# Tuning an antibody Fv against an EB domain-containing protein

The target was an EB domain-containing protein from *Araneus ventricosus*.

Target sequence: MFSDSFMAPCTIEEDCDAGIRLICQGGRCICKQGDLFIEWPKYGCFSKVHMFGQCEVSGQCVAMNSNTYCNPDNGRCTCSPNYFYNGRECILRCKHPCFS

Starting Fv, numbered sequentially along each chain: VH: QVQLTESGPGLVAPSQSLSITCTVSGFSLTGYAVHWVRQPPGKGLEWLVVILSKGETAYNSALKSRLSISKDNSKSQVFLKMNSLQTDDTAMYYCARGNSFAYWGQGTTLTVSS VL: DIELTQSPATLSVTPGDSVSLSCRASQSVSRYLHWYQQKSHESPRLLIKYASYAFSGIPSRFSGSGSGTDFTLSINSVETEDFGMYFCQQTYSETPTFGGGTKLEIK

Predicted structure:
């Protein structure tokens, strides 16, 4: 029986929805190794995306770097508001020294 | 075997609240999202809200102030509430299983009339 | 919200004709475009998902094409059971939206 759902039972590749990049492996419809399953806002399998890479959903960005999102204005992984990229990660920007 | 069934009040006066229930069978609410969609008579479909498998929700922003969604996983039920009903809320209300909306209930009619 | 414009609003055809229904998005929806049939007094029926992938059990005379902003549902050799409403839907954005529909009716 055809299934368009993540982790659905399968026996042949055609049992899984290739339109959302599900593959039949180990008797289940899953993403290929290295990809993420994302339920919302877009359902399916997605590659992880490095900082400033092209993205469709924020989960692709967050999987590689904390405090990131997929910027809808340019479609690229970007630091969240009030965060700054130091070349390795997004860290919080302080308007004043970060001392108590 | 996947089945969704809506139940609701049918007729409601303006300014009152709608409460409708989607009862599902053949799948677990912990594994699938459920959406609500409405269709005014003779018109197109309007997406309302989703509750995701893990309980997160997203709302149509135009209606967000009047909508709430919840579920009871153990009872296989999803609940929609809509406040401040007006006559233009008259529609068929459907629940559907995400992701691709392959499974729909038969719908329940809501008429908002004085 | 992403607006979906379907054309024509109505298609009058004779069984056996082949037809194409258009759906245009106000911005790119990539492949996240789905097609539904709805007959009078029935729930929508999924036909094509992700632009071109037929749902299980859908007759081979139905096919979908397109990407980005312009999408087409094609019906080869329309049968009498095919008359009704056809809707497109995008699930690219955080607010899924539907087109206004195309009515397929008998000439």
């Amino acid at each position: 029986m055809f299934s368009d759902s993540f982790m659905a039972p399968c026996t042949i590749e055609e049992d899984c929805d290739a339109g959302i990049r599900l593959i039949c492996q180990g008797g289940r419809c899953i993403c290929k190794q290295g990809d993420l399953f994302i339920e919302w806002p877009k359902y399916g399998c997605f590659s992880k995306v490095h900082m400033f890479g092209q993205c469709e959903v924020s989960g692709q960005c967050v999987a590689m770097n904390s405090n990131t999102y997929c910027n809808p204005d340019n479609g690229r992984c970007t630091c969240s508001p009030n965060y700054f990229y130091n070349g390795r990660e997004c860290i919080l920007r302080c308007k004043h020294p970060c001392f108590s | 075997q996947v089945q969704l069934t809506e139940s609701g009040p049918g007729l409601v006066a303006p300014s009152q609240s709608l409460s409708i229930t989607c009862t599902v069978s053949g799948f677990s609410l912990t594994g699938y999202a459920v959406h609500w969609v409405r269709q005014p008579p003779g018109k197109g479909l309007e997406w309302l809200v989703v509750i995701l498998s893990k309980g997160e929700t997203a709302y149509n922003s135009a209606l967000k102030s009047r909508l709430s969604i919840s579920k009871d996983n153990s009872k296989s039920q999803v609940f929609l509430k809509m406040n401040s009903l007006q006559t233009d809320d008259t529609a068929m209300y459907y629940c559907a299983r995400g992701n691709s909306f392959a499974y729909w209930g038969q719908g329940t009619t809501l008429t908002v009339s004085s | 919200d992403i607006e979906l414009t379907q054309s024509p609003a109505t298609l009058s055809v004779t069984p056996g004709d082949s037809v194409s229904l258009s759906c245009r998005a106000s911005q790119s929806v990539s492949r996240y475009l789905h097609w539904y049939q709805q007959k009078s007094h029935e729930s929508p029926r999924l036909l094509i998902k992700y632009a071109s992938y037929a749902f299980s059990g859908i007759p081979s005379r139905f096919s979908g094409s397109g990407s980005g902003t312009d999408f087409t549902l094609s019906i080869n050799s329309v049968e009498t059971e095919d008359f009704g409403m056809y809707f497109c839907q995008q699930t690219y954005s955080e607010t899924p939206t539907f087109g206004g529909g195309t009515k397929l009716e008998i000439k």

All structures and effects on binding are a prediction model's estimates, not measurements.

## 1. Heavy V50M and light Y50F/Y92V

With heavy V50M and light Y50F/Y92V, predicted binding worsened sharply. Originally, heavy Val50 lay against target Trp40, light Tyr50 covered target Gly19 and Ile20, and light Tyr92 held target Lys42 through packing and a backbone hydrogen bond. The variant could not be placed reliably, leaving the cause unclear. The starting design remained the baseline, the best so far.

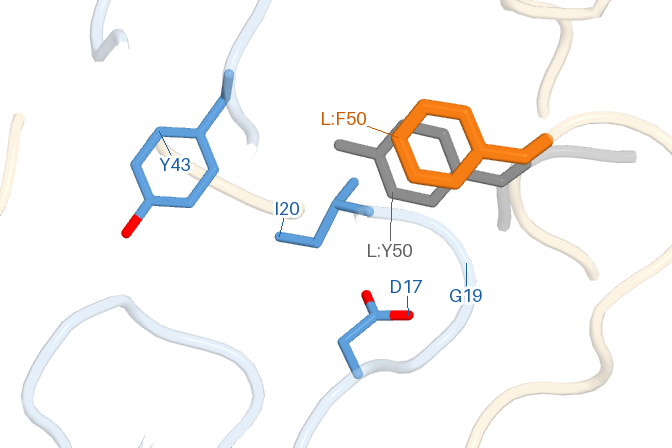
Light Y50F near target Asp17, Gly19 and Ile20, with the old side chain gray, the new one orange and target residues blue. In every panel, a dashed line is a polar contact in that particular model; the discussion ignores those that don't recur across predictions.

## 2. Heavy L52R/N99E and light R31K

This variant was predicted to bind far less strongly than the baseline and was dropped. Heavy Leu52 had touched target Glu39 and Trp40, while heavy Asn99 and light Arg31 had hydrogen-bonded to the target backbone at Asp4 and Gly19, respectively. A glutamate near target Asp4 might be repelled, but no dependable pose emerged to support this.

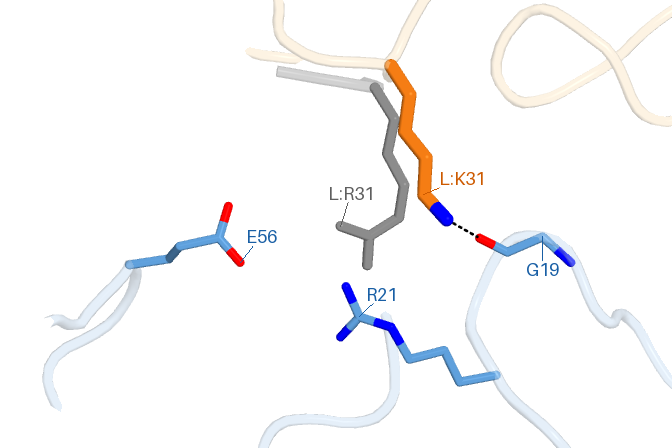
Light R31K near target Gly19, Arg21 and Glu56.

## 3. Heavy A58N/R97T and light Y50G

In predicted binding, these changes were neither a gain nor a loss, and the baseline stayed. Light Gly50 gave up the tyrosine's contacts, while heavy Asn58 still touched target Trp40. Heavy Thr97, replacing an arginine that grazed target Ser5, joined heavy Val2, Phe27 and Tyr32 around target Phe2. This new packing may have offset the loss.

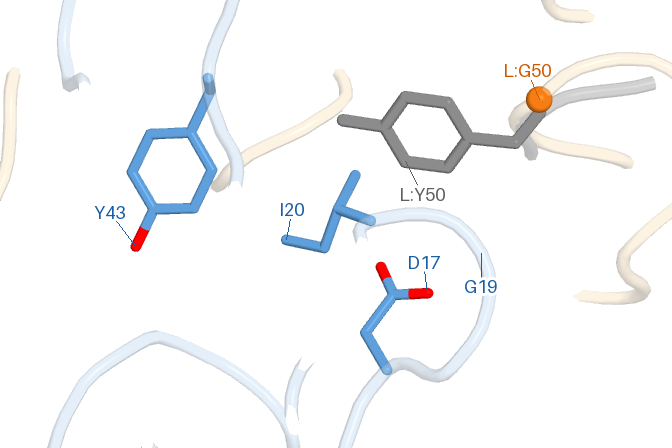
Light Y50G near target Asp17, Gly19 and Ile20.

## 4. Light R31L/Y92E

According to the prediction, light R31L/Y92E bound worse than the baseline, so it was discarded. Light Leu31 lost the hydrogen bond to target Gly19, light Glu92 traded its backbone bond with target Lys42 for a salt bridge, and light Tyr32 left target Phe46. The new charge pair was apparently insufficient, though neither change could be singled out.

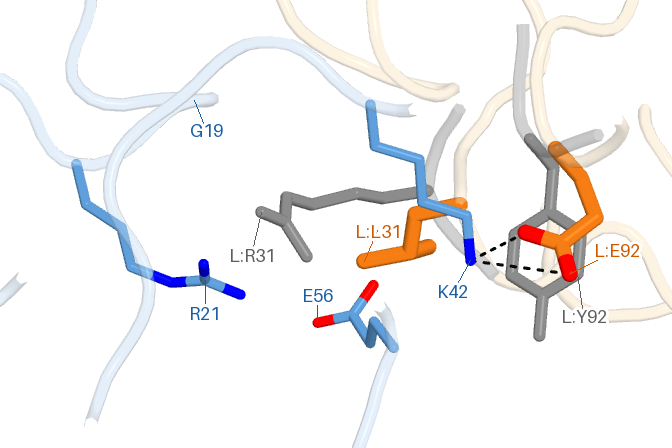
Light R31L/Y92E near target Gly19, Arg21 and Lys42.

## 5. Heavy A33L/V50P

With heavy A33L/V50P, modelled binding held about level, leaving the baseline unchanged. In CDR-H1, heavy Leu33 reached target Glu39 and Tyr43, where alanine had only brushed Glu39. Heavy Pro50 preserved the contact with target Trp40, but light Tyr32 lost target Phe46. The added nonpolar bulk brought no evident net benefit.

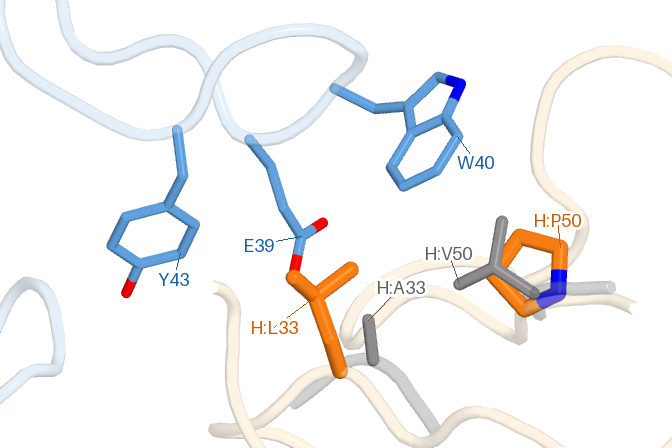
Heavy A33L/V50P near target Glu39, Trp40 and Tyr43.

## 6. Heavy L52Y and light Y50N/S56A

This variant was expected to bind much less strongly than the baseline and was set aside. A bulky heavy Tyr52 might crowd target Glu39 and Trp40. The light changes replaced a ring lying on target Gly19 and Ile20 and a serine skimming target Phe2. Without a trustworthy pose, the cause remained open.

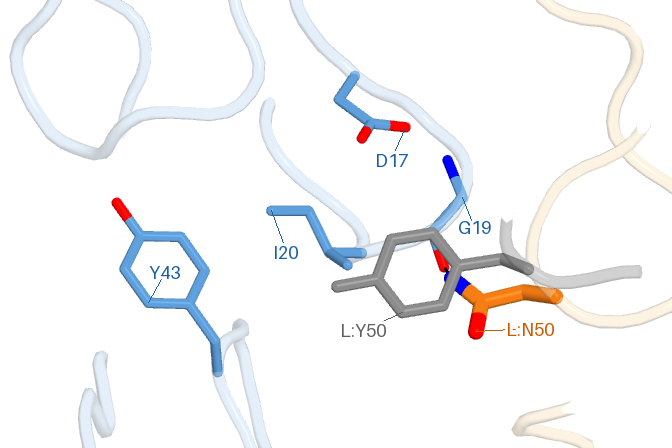
Light Y50N near target Asp17, Gly19 and Ile20.

## 7. Heavy L52I and light K49N

In computed binding, this pair was a step backward and was not kept. Light Lys49, a framework residue, had touched target Phe2 and formed salt bridges with Asp4 and Asp17. Neutral asparagine managed only a hydrogen bond to target Asp17. Heavy Ile52 lost target Glu39, and heavy Trp47 left target Trp40. These losses probably outweighed a new salt bridge between heavy Arg97 and target Asp4.

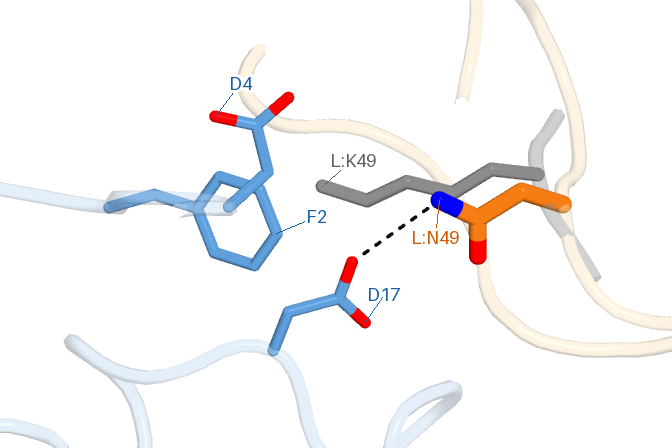
Light K49N near target Phe2, Asp4 and Asp17.

## 8. Heavy S53L and light E94M

The prediction had this variant binding far worse than the baseline, which stood. Heavy Ser53 had hydrogen-bonded to target Glu39 through both backbone and side chain, and light Glu94 had rested on target Pro41. Removing the serine's hydroxyl plausibly hurt, but the variant's placement was too uncertain to tell.

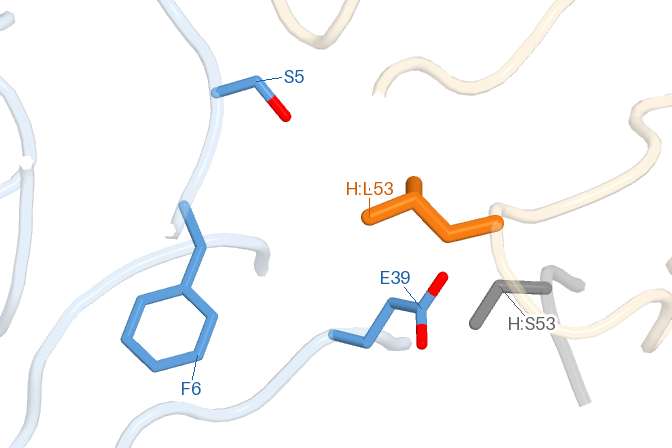
Heavy S53L near target Ser5, Phe6 and Glu39.

## 9. Light T91P/Y92A

With light T91P/Y92A in CDR-L3, predicted binding stayed about the same, and the baseline was retained. Light Pro91, like the threonine, hardly reached the target. Light Ala92 still lay against target Lys42 but lost the backbone hydrogen bond, suggesting that neither this bond nor the aromatic ring was essential here.

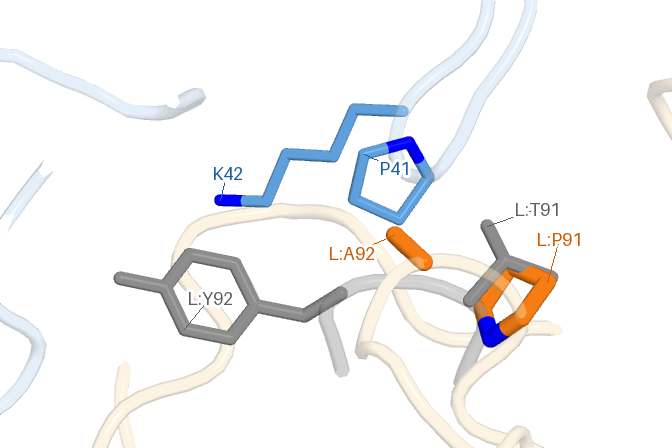
Light T91P/Y92A near target Pro41 and Lys42.

## 10. Light R31L/Y50R

Light R31L/Y50R was predicted to bind more strongly than the baseline and replaced it. In CDR-L2, light Arg50 kept the packing against target Gly19 and Ile20 and added a salt bridge to Asp17. Light Leu31 gave up its bond to target Gly19 but removed a positive charge near target Arg21. Light Tyr32 and Tyr53 lost contact with target Phe46 and Gly19, respectively. Better charge matching probably outweighed these losses, though neither change was tested alone.

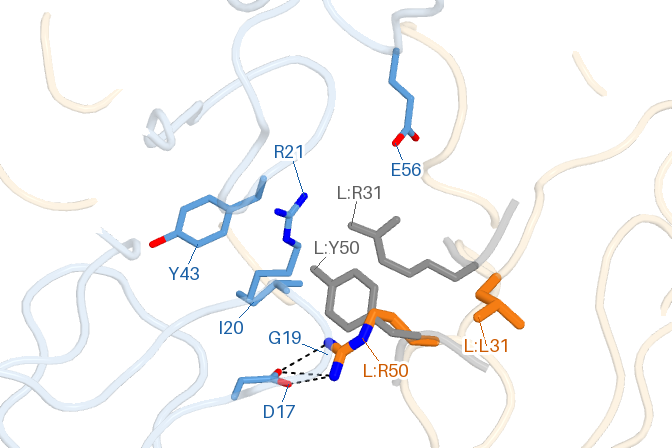
Light R31L/Y50R near target Asp17, Gly19, Ile20 and Arg21.

## 11. Light Y32P/K49R/R50K

For modelled binding, these changes were a large step back from the new baseline and were rejected. Light Tyr32 had touched target Lys42 and hydrogen-bonded to Glu56, while light Lys49 and Arg50 had paired with the target's aspartates. No reliable pose was found. Proline may have distorted CDR-L1, or the swapped basic residues may have misplaced their charges.

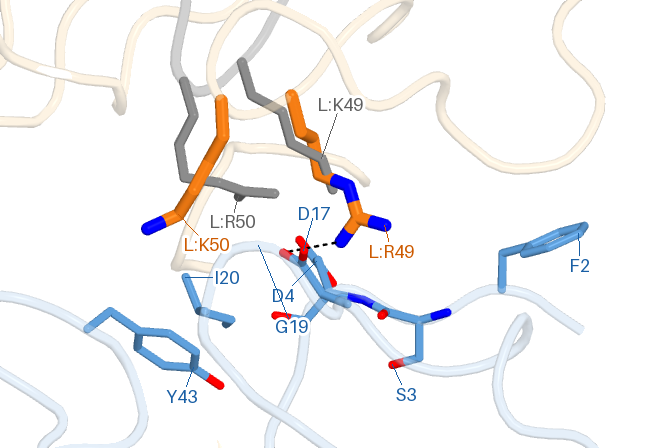
Light K49R/R50K near target Asp4, Asp17 and Ile20.

## 12. Heavy S100Q and light Y92K

According to the prediction, this pair bound far worse, so the baseline stayed. In CDR-H3, heavy Gln100 lost the serine's hydrogen bond to target Asp4, heavy Asn99 lost its own, and heavy Tyr32 left target Ser5. Light Lys92 still touched target Lys42, without the backbone bond. Glutamine may have been too long, and the adjacent lysines may have repelled each other.

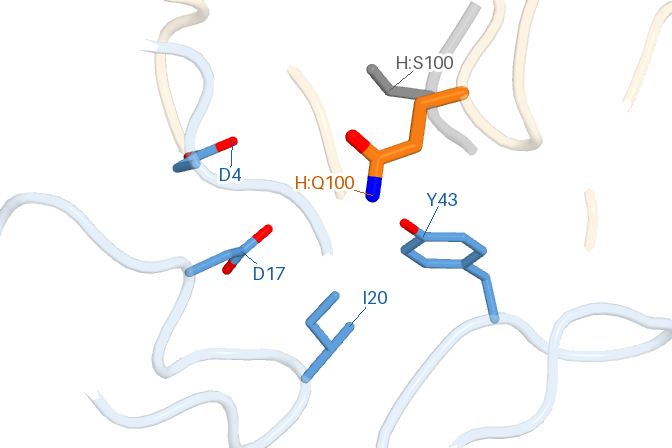
Heavy S100Q near target Asp4, Asp17, Ile20 and Tyr43.

## 13. Heavy S53T/N99H and light Y92H

With these changes, predicted binding improved, and all three entered the baseline. Heavy Thr53 preserved the serine's hydrogen bonds to target Glu39 and added packing there. Heavy His99 kept the bond to the target Asp4 backbone and the contact with Tyr43, while also leaning on Asp4. Light His92 held target Lys42 as tyrosine had. The gain plausibly came from closer packing around intact hydrogen bonds.

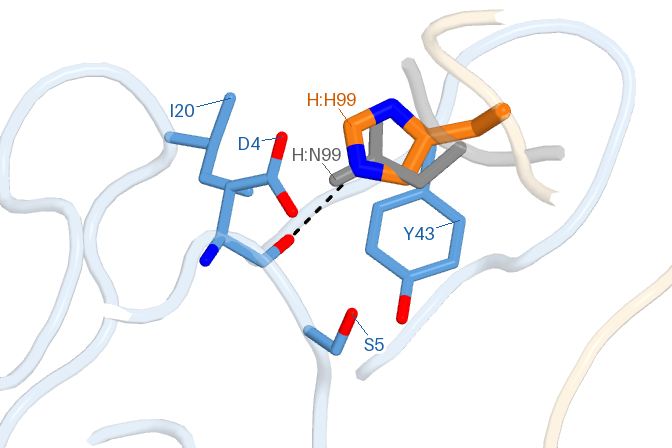
Heavy N99H near target Asp4, Ser5 and Tyr43.

## 14. Heavy L52G and light Y32S

This variant was computed to bind far less strongly than the baseline and was dropped. Heavy Gly52 lost target Glu39 and scarcely reached Trp40, while light Ser32 let go of target Lys42 and Glu56. The pose shifted, pairing heavy Arg97 with target Glu39 but breaking heavy Thr53's backbone bond to it and separating heavy Trp47 from target Trp40. The larger side chains had probably helped seat the antibody.

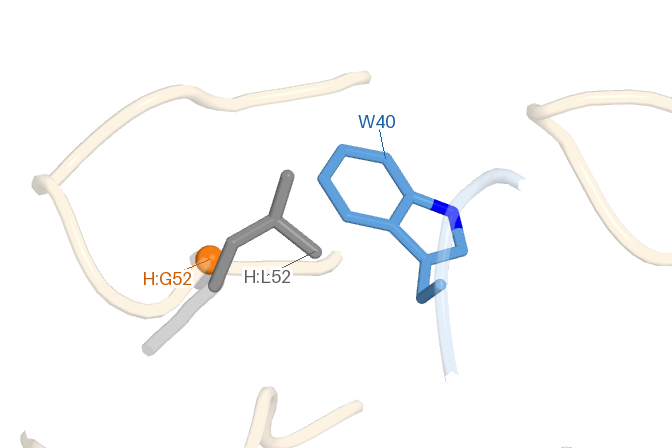
Heavy L52G near target Trp40, with the old binder laid onto the new pose.

## 15. Heavy L52P and light H92N

In expected binding, this pair was a major setback, and the baseline stood. It removed the heavy leucine beside target Glu39 and Trp40 and the light histidine beside target Lys42. Proline might have bent CDR-H2, but no credible pose was available to show it.

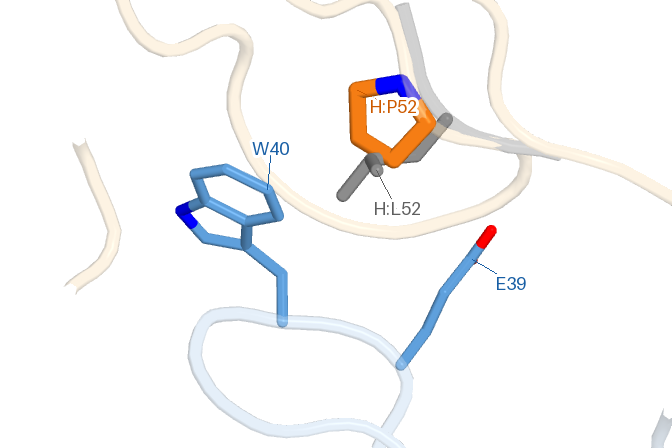
Heavy L52P near target Glu39 and Trp40, with the variant laid onto the earlier design's pose.

## 16. Heavy K54S/H99S

The prediction had heavy K54S/H99S binding worse than the baseline, so it was not adopted. Heavy Ser54 lost only a glancing contact with target Glu39. Heavy Ser99 still touched target Tyr43 but no longer bonded to or packed against Asp4. That seemed the likelier cost, although removing a positive charge near target Glu39 could have contributed.

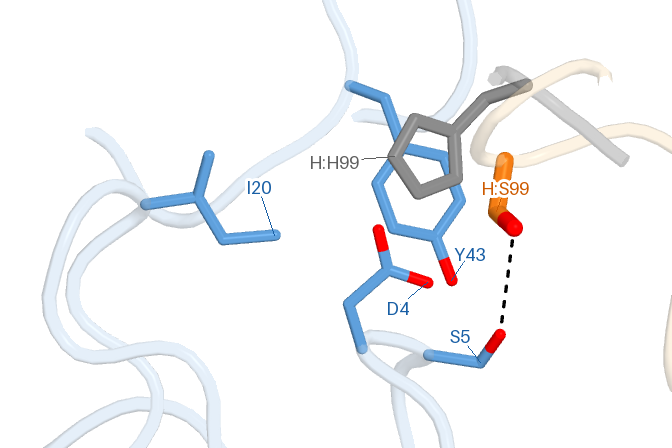
Heavy H99S near target Asp4, Ser5 and Tyr43.

## The final design and what the target wants

The best design was variant 13, carrying heavy S53T/N99H and light R31L/Y50R/Y92H. It was predicted to bind far better than the start, with moderate confidence in its interface.

Final sequence: VH: QVQLTESGPGLVAPSQSLSITCTVSGFSLTGYAVHWVRQPPGKGLEWLVVILTKGETAYNSALKSRLSISKDNSKSQVFLKMNSLQTDDTAMYYCARGHSFAYWGQGTTLTVSS VL: DIELTQSPATLSVTPGDSVSLSCRASQSVSLYLHWYQQKSHESPRLLIKRASYAFSGIPSRFSGSGSGTDFTLSINSVETEDFGMYFCQQTHSETPTFGGGTKLEIK

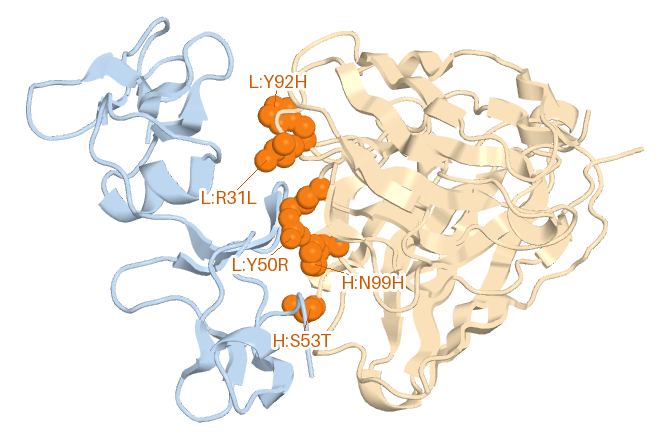
The final complex, with the target pale blue, the binder pale orange and side chains that differ from the start as orange spheres.

The predictions favored positive charge facing target Asp4 and Asp17, supplied by light Lys49 and Arg50. They also favored hydrogen-bonding side chains that fit closely: heavy His99 and a small Ser100 at target Asp4, and heavy Thr53 at target Glu39. Target Trp40 suited a largely nonpolar cradle, including heavy Trp47, Val50 and Leu52 and light Pro96. Light Tyr32 and His92 supplied rings against target Lys42, although alanine was tolerated at light 92 in one combination.

The predictions argued against replacing heavy Leu52, light Tyr32 or light Lys49, putting long side chains at heavy 53 or 100, or placing a charge at light 92. Because every variant combined changes, these preferences remain inferences.